Minibinder variants against a bacterial HepT-like domain-containing protein

Target, the HepT-like domain-containing protein: MKKEPLAILLGYFTNQTEIMEKILQEVKATKPSAREKVSHLAYLLHNLYCALEDLFQEIAKTFENRIEDLSKYHRELLKRMQLDVPGIRPRVLSKESYLILDELRGFRHIFRHSYDYELAPDRVKSLKQKILTNWRYIERDLDIFIDFLQGAMKD

Starting binder, 67 residues: SRMLYELLRVLEELVHNLVSEAEARRRYAELVRKYPEHAGFLNVVAERVEARVRYKNAIREARERLQ

Folding the sequences together gives this model.
Amino acid sequence: MKKEPLAILLGYFTNQTEIMEKILQEVKATKPSAREKVSHLAYLLHNLYCALEDLFQEIAKTFENRIEDLSKYHRELLKRMQLDVPGIRPRVLSKESYLILDELRGFRHIFRHSYDYELAPDRVKSLKQKILTNWRYIERDLDIFIDFLQGAMKD
Amino acid sequence: SRMLYELLRVLEELVHNLVSEAEARRRYAELVRKYPEHAGFLNVVAERVEARVRYKNAIREARERLQ
Repeated sequence: MKKEPLAILLGYFTNQTEIMEKILQEVKATKPSAREKVSHLAYLLHNLYCALEDLFQEIAKTFENRIEDLSKYHRELLKRMQLDVPGIRPRVLSKESYLILDELRGFRHIFRHSYDYELAPDRVKSLKQKILTNWRYIERDLDIFIDFLQGAMKD
Repeated sequence: SRMLYELLRVLEELVHNLVSEAEARRRYAELVRKYPEHAGFLNVVAERVEARVRYKNAIREARERLQ
């Protein structure tokens, strides 16, 4: 693989990591004590997944045009990030990271498709806690992939 | 929840290039006027969406230069 596409992705990866950390700090600071705070927290969780999805889309664009038989990898984006693609890229997500991100994806789906949806405060509170408790797995997995990108650039 | 639904529509259309940044900004201003109690929140959202779109565009342009 040429180094220029990897360098572009690594720069974007760094930017998205900073954005996600800022969102997490706001998630931590948002106490869901009133209706508007529950709404704000729900949006922050939605925004967190959007930042990850954008990153995953850019990873796919960088590497997956090199796959000769795409039928083997015809899965939705989050599931594809769990797959090693031999000779092209390692997996992005461990099982631990996938499980919590799949909950966040499901939450975003409900949130986006309900016009008069009343947010269940307990659901939003529970998801906040799961995200904060388990974010260490996402950080680990992303750091491992960054190390891969940096190594591939030096060759 | 109505405010959040309307906000998400503006966000998704802008991210998918279905509306211009100028049109999205007009629609955010309308949301601030309609939901003045949420103005601070809406302004934070607008700043983040604009930053997100800028970086997505920069990445697209950088990739196009490699082609």

The site is a mostly helical surface of the target. Binder helix 1 lies against target Y43, H46 and F111 and the loop around Y115. Binder helix 3 runs from target H40 and Y43, past the acidic E26, D54 and E58, to a largely nonpolar patch formed by P5, I8 and Y12.

Every structure and binding outcome here is computed, and none comes from a measurement. Each trial makes one mutation in the baseline, meaning the best design so far. Mutations always refer to the binder.

Trial 1. Problem: L4, in binder helix 1, rests against target F111. True or false: compared with the baseline, L4F changes binding very little? Solution: True, predicted binding is about the same. The phenylalanine lies against target S39 and Y43 instead, while binder Y5 picks up target F111 and binder E12 gains a salt bridge to target R108. The rearranged contacts seem to be worth about as much as the old ones, and L4 stays.

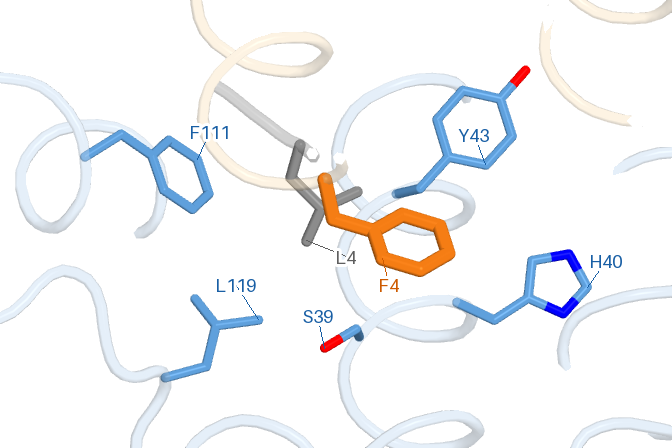
L4F is shown near target S39, Y43 and F111, with the old side chain gray, the new one orange and target residues blue. Only one of the repeated predictions is pictured each time, with dashes for its possible hydrogen bonds; the text goes by what most predictions agree on, which may be fewer bonds.

Trial 2. Problem: L66, at the end of binder helix 3, touches target E4, P5 and I8. If we introduce L66W, does binding go down? Solution: Yes, it is predicted to drop. The variant cannot be placed reliably on the target, so its contacts are unknown. Tryptophan may simply be too bulky for this spot. L66 stays.

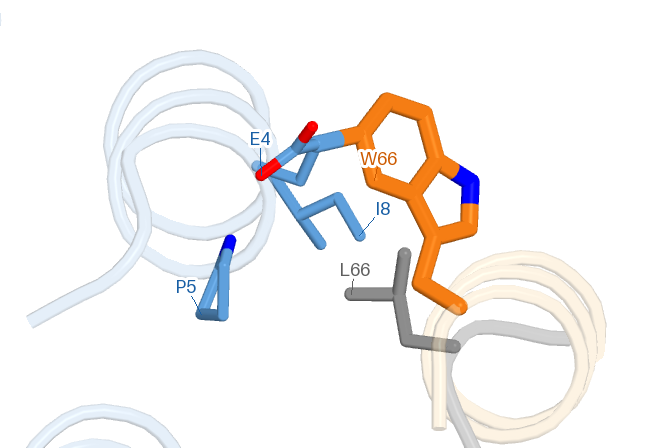
L66W is shown with target E4, P5 and I8.

Trial 3. Problem: R48, in binder helix 3, forms a salt bridge with target E26. Is there any binding benefit from R48Q? Solution: Yes, a predicted benefit. Glutamine sits against target I23 and hydrogen-bonds to target N47. Nearby, binder H38 gains a hydrogen bond to target H40, and binder F41 and V44 reach target L44 and E26, respectively. The shorter, neutral side chain probably lets this stretch settle closer, outweighing the lost salt bridge. R48Q joins the baseline.

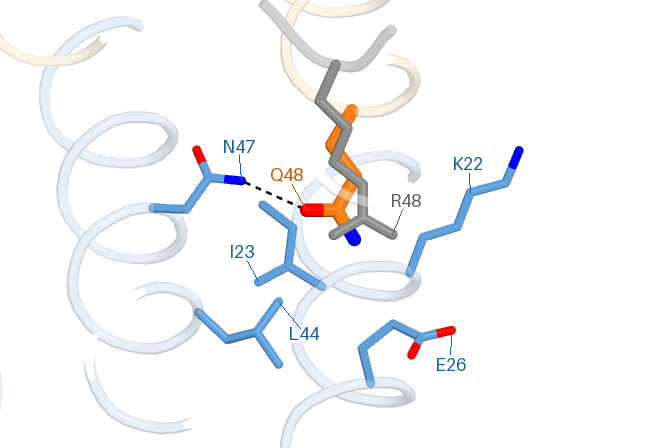
R48Q is shown with target I23, E26 and N47.

Trial 4. Problem: Binder L66 still covers target E4, P5 and I8. Would L66V disrupt binding? Solution: No, modelled binding looks undisturbed. Valine reaches the same three residues, which suggests that a smaller aliphatic side chain is enough here. The baseline keeps L66.

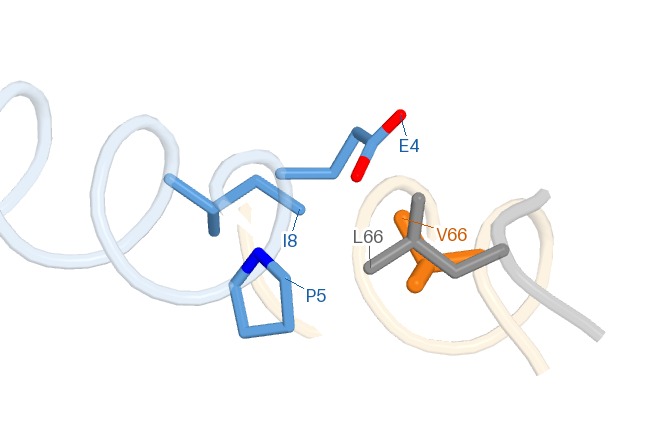
L66V is shown with target E4, P5 and I8.

Trial 5. Problem: V44, in binder helix 3, leans on target E26. Can the V44N variant out-bind the baseline? Solution: No, it is predicted to fall short. Asparagine hydrogen-bonds to target E26, but binder Q48 loses its contacts with target I23 and N47, and binder A51 leaves target I19. One new hydrogen bond apparently cannot pay for a poorer fit further along the helix. V44 stays.

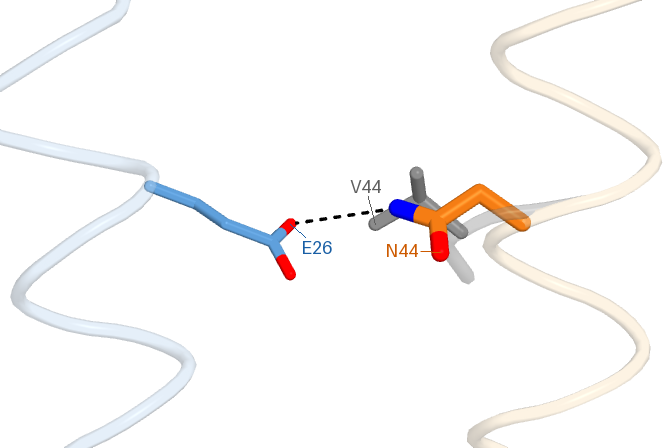
V44N is shown with target E26.

Trial 6. Problem: R63, in binder helix 3, forms a salt bridge with target E58 and hydrogen-bonds to that residue's backbone and to target T62. It also touches the like-charged target K61. Does R63A favour or disfavour binding? Solution: It strongly disfavours predicted binding. No dependable model of the complex emerges. A likely explanation is that alanine is too small to reach the target and offers nothing in place of the lost contacts. R63 stays.

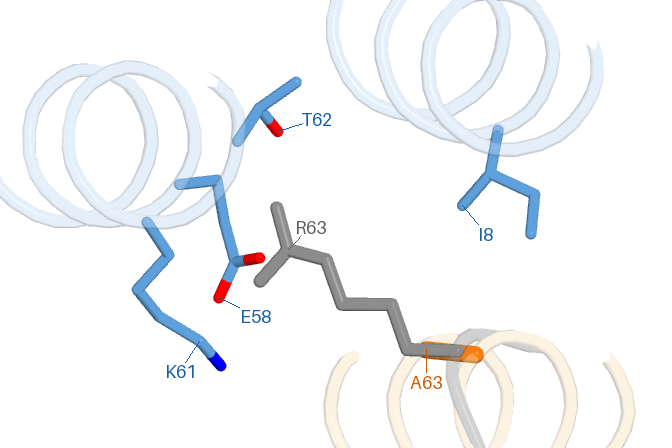
R63A is shown with target E58, K61 and T62.

Trial 7. Problem: Consider binder R63 again, with its links to target E58, K61 and T62. True or false: R63F makes little difference to binding? Solution: True, the computed result is much like the baseline's. Phenylalanine meets target P5 and I8 instead. Nonpolar packing plausibly makes up for the polar bonds, so this position seems to need substantial contact more than it needs a charge. R63 is retained.

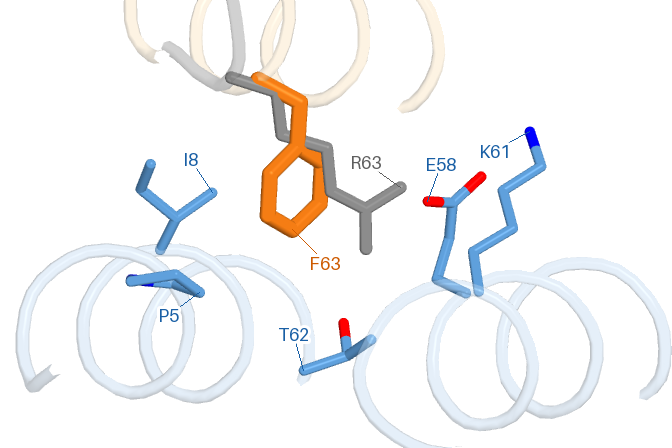
R63F is shown with target P5, I8, E58, K61 and T62.

Trial 8. Problem: L8, in binder helix 1, sits among target Y43, H46 and F111. If we introduce L8H, does binding go down? Solution: No, predicted binding goes up by a large margin. Histidine lies against target Y43 and also hydrogen-bonds to it. Elsewhere, binder I59 gains contact with target L9, while binder E12 loses its salt bridge to target R112 and binder F41 leaves target L44. The gain probably arises because histidine suits both the ring and the hydroxyl of a tyrosine. L8H joins R48Q in the baseline.

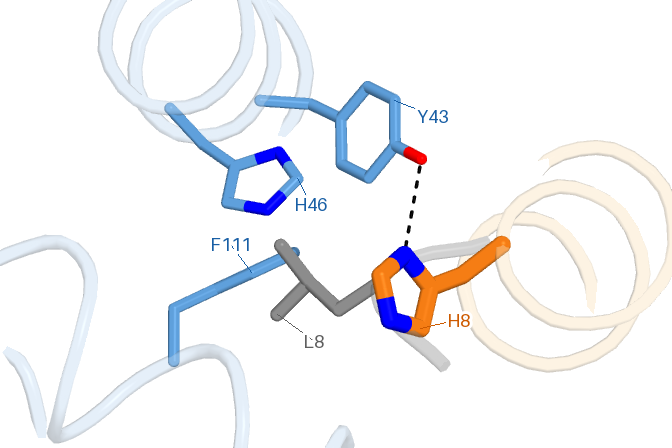
L8H is shown with target Y43, H46 and F111.

Trial 9. Problem: I59, in binder helix 3, contacts target I8, L9, Y12 and E58. Does I59L bring any binding benefit? Solution: No benefit and no harm are predicted. Leucine keeps all of those partners except L9, and binder R63 no longer touches target K61. The two isomers appear to fill this space about equally well. I59 stays.

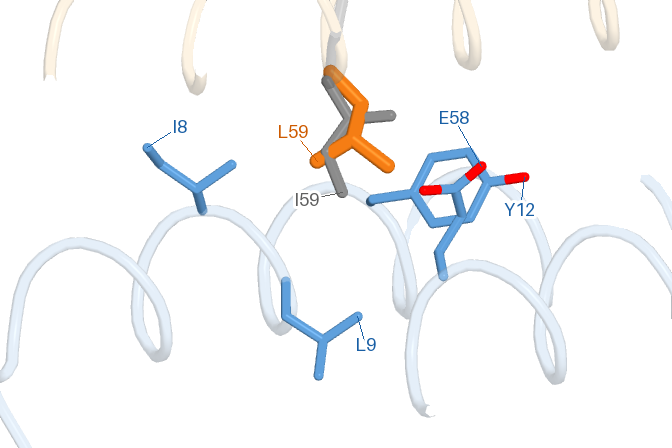
I59L is shown with target I8, L9, Y12 and E58.

Trial 10. Problem: R52, midway along binder helix 3, lies across target I19, C50 and A51 and forms a salt bridge with target D54. Would R52P disrupt binding? Solution: Yes, predicted binding is severely disrupted. The bound arrangement is too uncertain to read contacts from. Proline cannot replace arginine's reach or charge, and it lacks the backbone NH that a helix relies on, so lost contacts and a distorted helix may both contribute. R52 stays.

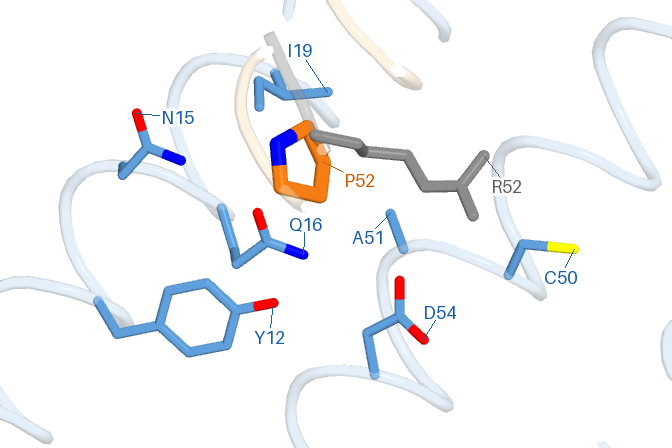
R52P is shown with target I19, C50, A51 and D54.

Trial 11. Problem: F41, early in binder helix 3, presses against target H40 and Y43. Can the F41T variant bind better than the baseline? Solution: No, it falls short in the prediction. Threonine touches and hydrogen-bonds to target H40 but does not reach Y43. Binder H38 also loses its hold on target H40, although binder V44 gains contact there. A small polar side chain is probably a poor substitute for a ring that spans two aromatic partners. F41 stays.

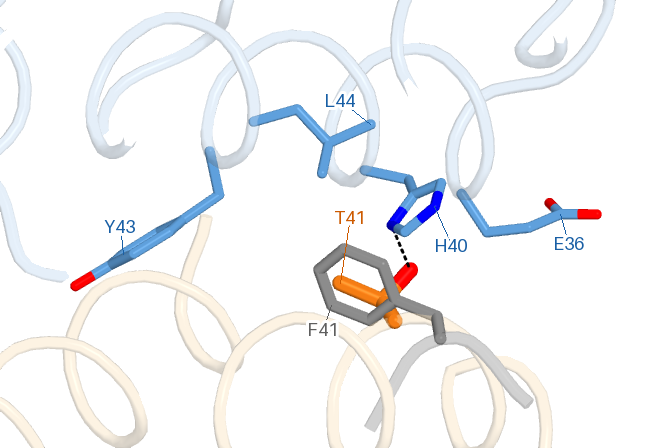
F41T is shown with target H40 and Y43.

Trial 12. Problem: K56, in binder helix 3, makes a salt bridge with target D54. Is binding favoured or disfavoured by K56N? Solution: Neither, according to the prediction. Asparagine hydrogen-bonds to target Y12 and D54, and these bonds presumably offset the lost charge pair. The baseline keeps K56.

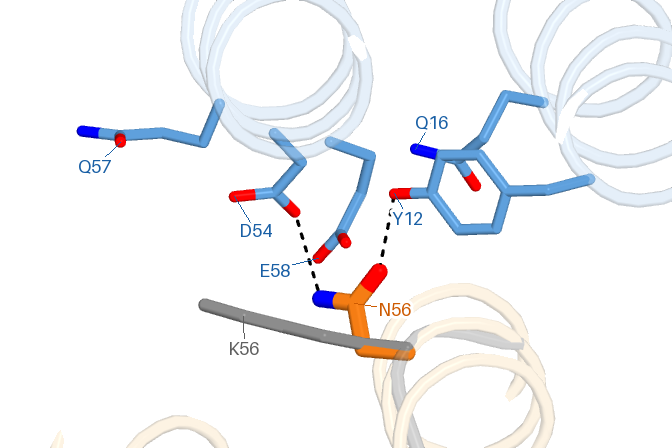
K56N is shown with target Y12 and D54.

Trial 13. Problem: Y5, in binder helix 1, rests on the target loop residue Y115. True or false: Y5F leaves binding nearly unchanged? Solution: True, as modelled. Phenylalanine keeps the contact with target Y115, suggesting that the hydroxyl of binder Y5 contributes little. Y5 stays.

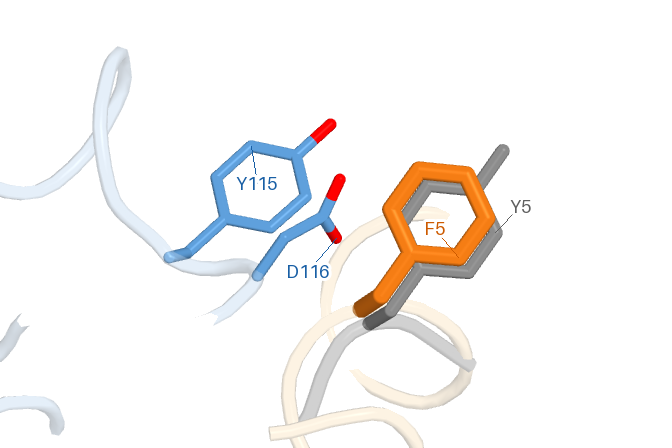
Y5F is shown with target Y115 and D116.

Trial 14. Problem: L11, in binder helix 1, makes a nonpolar contact with target Y43. If we introduce L11N, does binding fall? Solution: No, it is predicted to rise. Asparagine hydrogen-bonds to target Y43. Binder L4 also gains contact with target F111, and binder Y5 shifts from target Y115 to H113. As with L8H, a polar partner seems to suit target Y43 better than leucine does, though the neighbouring shifts may help too. L11N joins L8H/R48Q in the baseline.

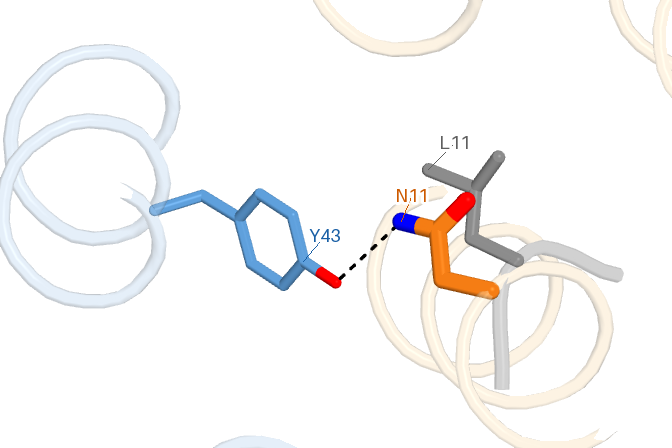
L11N is shown with target Y43.

Trial 15. Problem: In this baseline, binder L66 remains against target E4, P5 and I8. Is there any binding benefit from L66I? Solution: The prediction shows neither gain nor loss. Isoleucine keeps all three contacts, which fits the idea that a modest aliphatic side chain suffices. At the other end of the interface, binder S1 gains a backbone hydrogen bond to target Y115, and binder Y5 moves from target H113 and S114 to Y115. L66 stays.

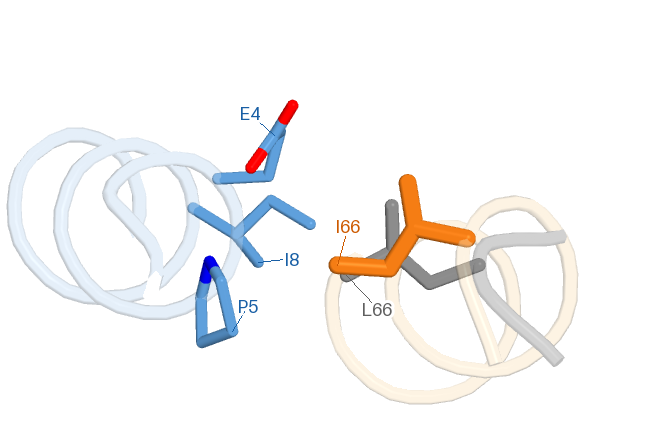
L66I is shown with target E4, P5 and I8.

Trial 16. Problem: Binder Y5 lies along target R112, H113 and S114 in the baseline. Would Y5Q disrupt binding? Solution: No, computed binding holds steady. Glutamine settles against target Y115 instead. This target loop seems to accept several side chains and arrangements, with no need for an aromatic ring. Y5 is retained.

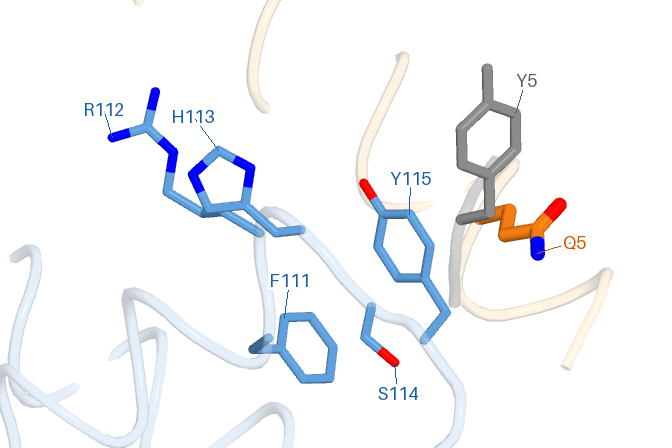
Y5Q is shown with target R112, H113, S114 and Y115.

Trial 17. Problem: Binder V44 still touches target E26. Can the V44L variant out-bind the baseline? Solution: No, the prediction is a tie. Leucine also rests against target E26, and its extra carbon finds no new partner. Taken with V44N, this suggests that nonpolar character matters more here than exact size. V44 stays.

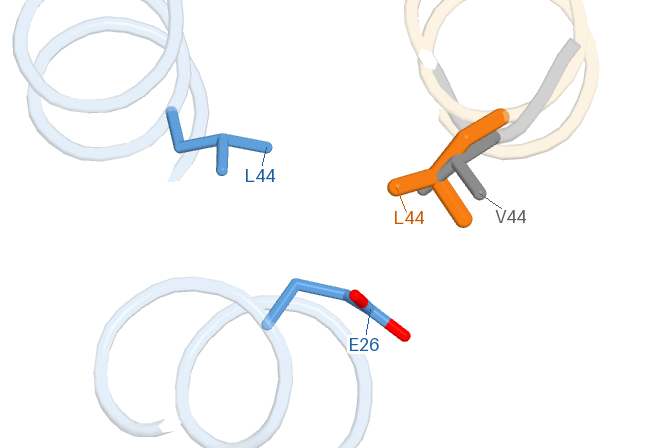
V44L is shown with target E26 and L44.

The best design of the series is L8H/L11N/R48Q. It is predicted to bind far better than the starting binder, and its interface is modelled with confidence.

Final sequence: SRMLYELHRVNEELVHNLVSEAEARRRYAELVRKYPEHAGFLNVVAEQVEARVRYKNAIREARERLQ

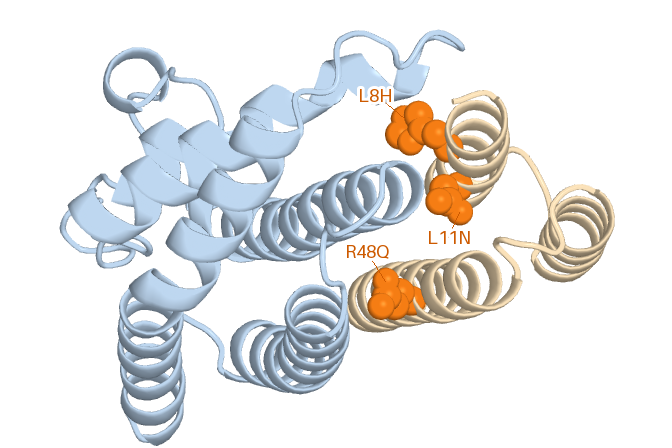
The whole final complex is shown with the target pale blue, the binder pale orange and the L8H/L11N/R48Q side chains as orange spheres.

What does this target want from a binder? Around target Y43, the predictions favour hydrogen bonding combined with ring packing. Histidine at binder position 8 gives the largest gain, asparagine at 11 adds another hydrogen bond, and phenylalanine at 41 spans target H40 and Y43.

Along binder helix 3, they favour an aliphatic residue at 44, glutamine over arginine at 48 to meet target I23 and N47, and keeping arginine at 52 opposite target D54, although only proline is compared with it. Position 63 appears to need a large side chain, either arginine for target E58 and T62 or phenylalanine for target P5 and I8. Leucine or isoleucine serves at 59, and either of those or valine at 66. Binder positions 4, 5 and 56 tolerate the substitutions tried.

The predictions argue against proline in the middle of binder helix 3, alanine at 63, tryptophan at 66, and small polar residues at 41 or 44, where a new hydrogen bond comes at the cost of neighbouring contacts.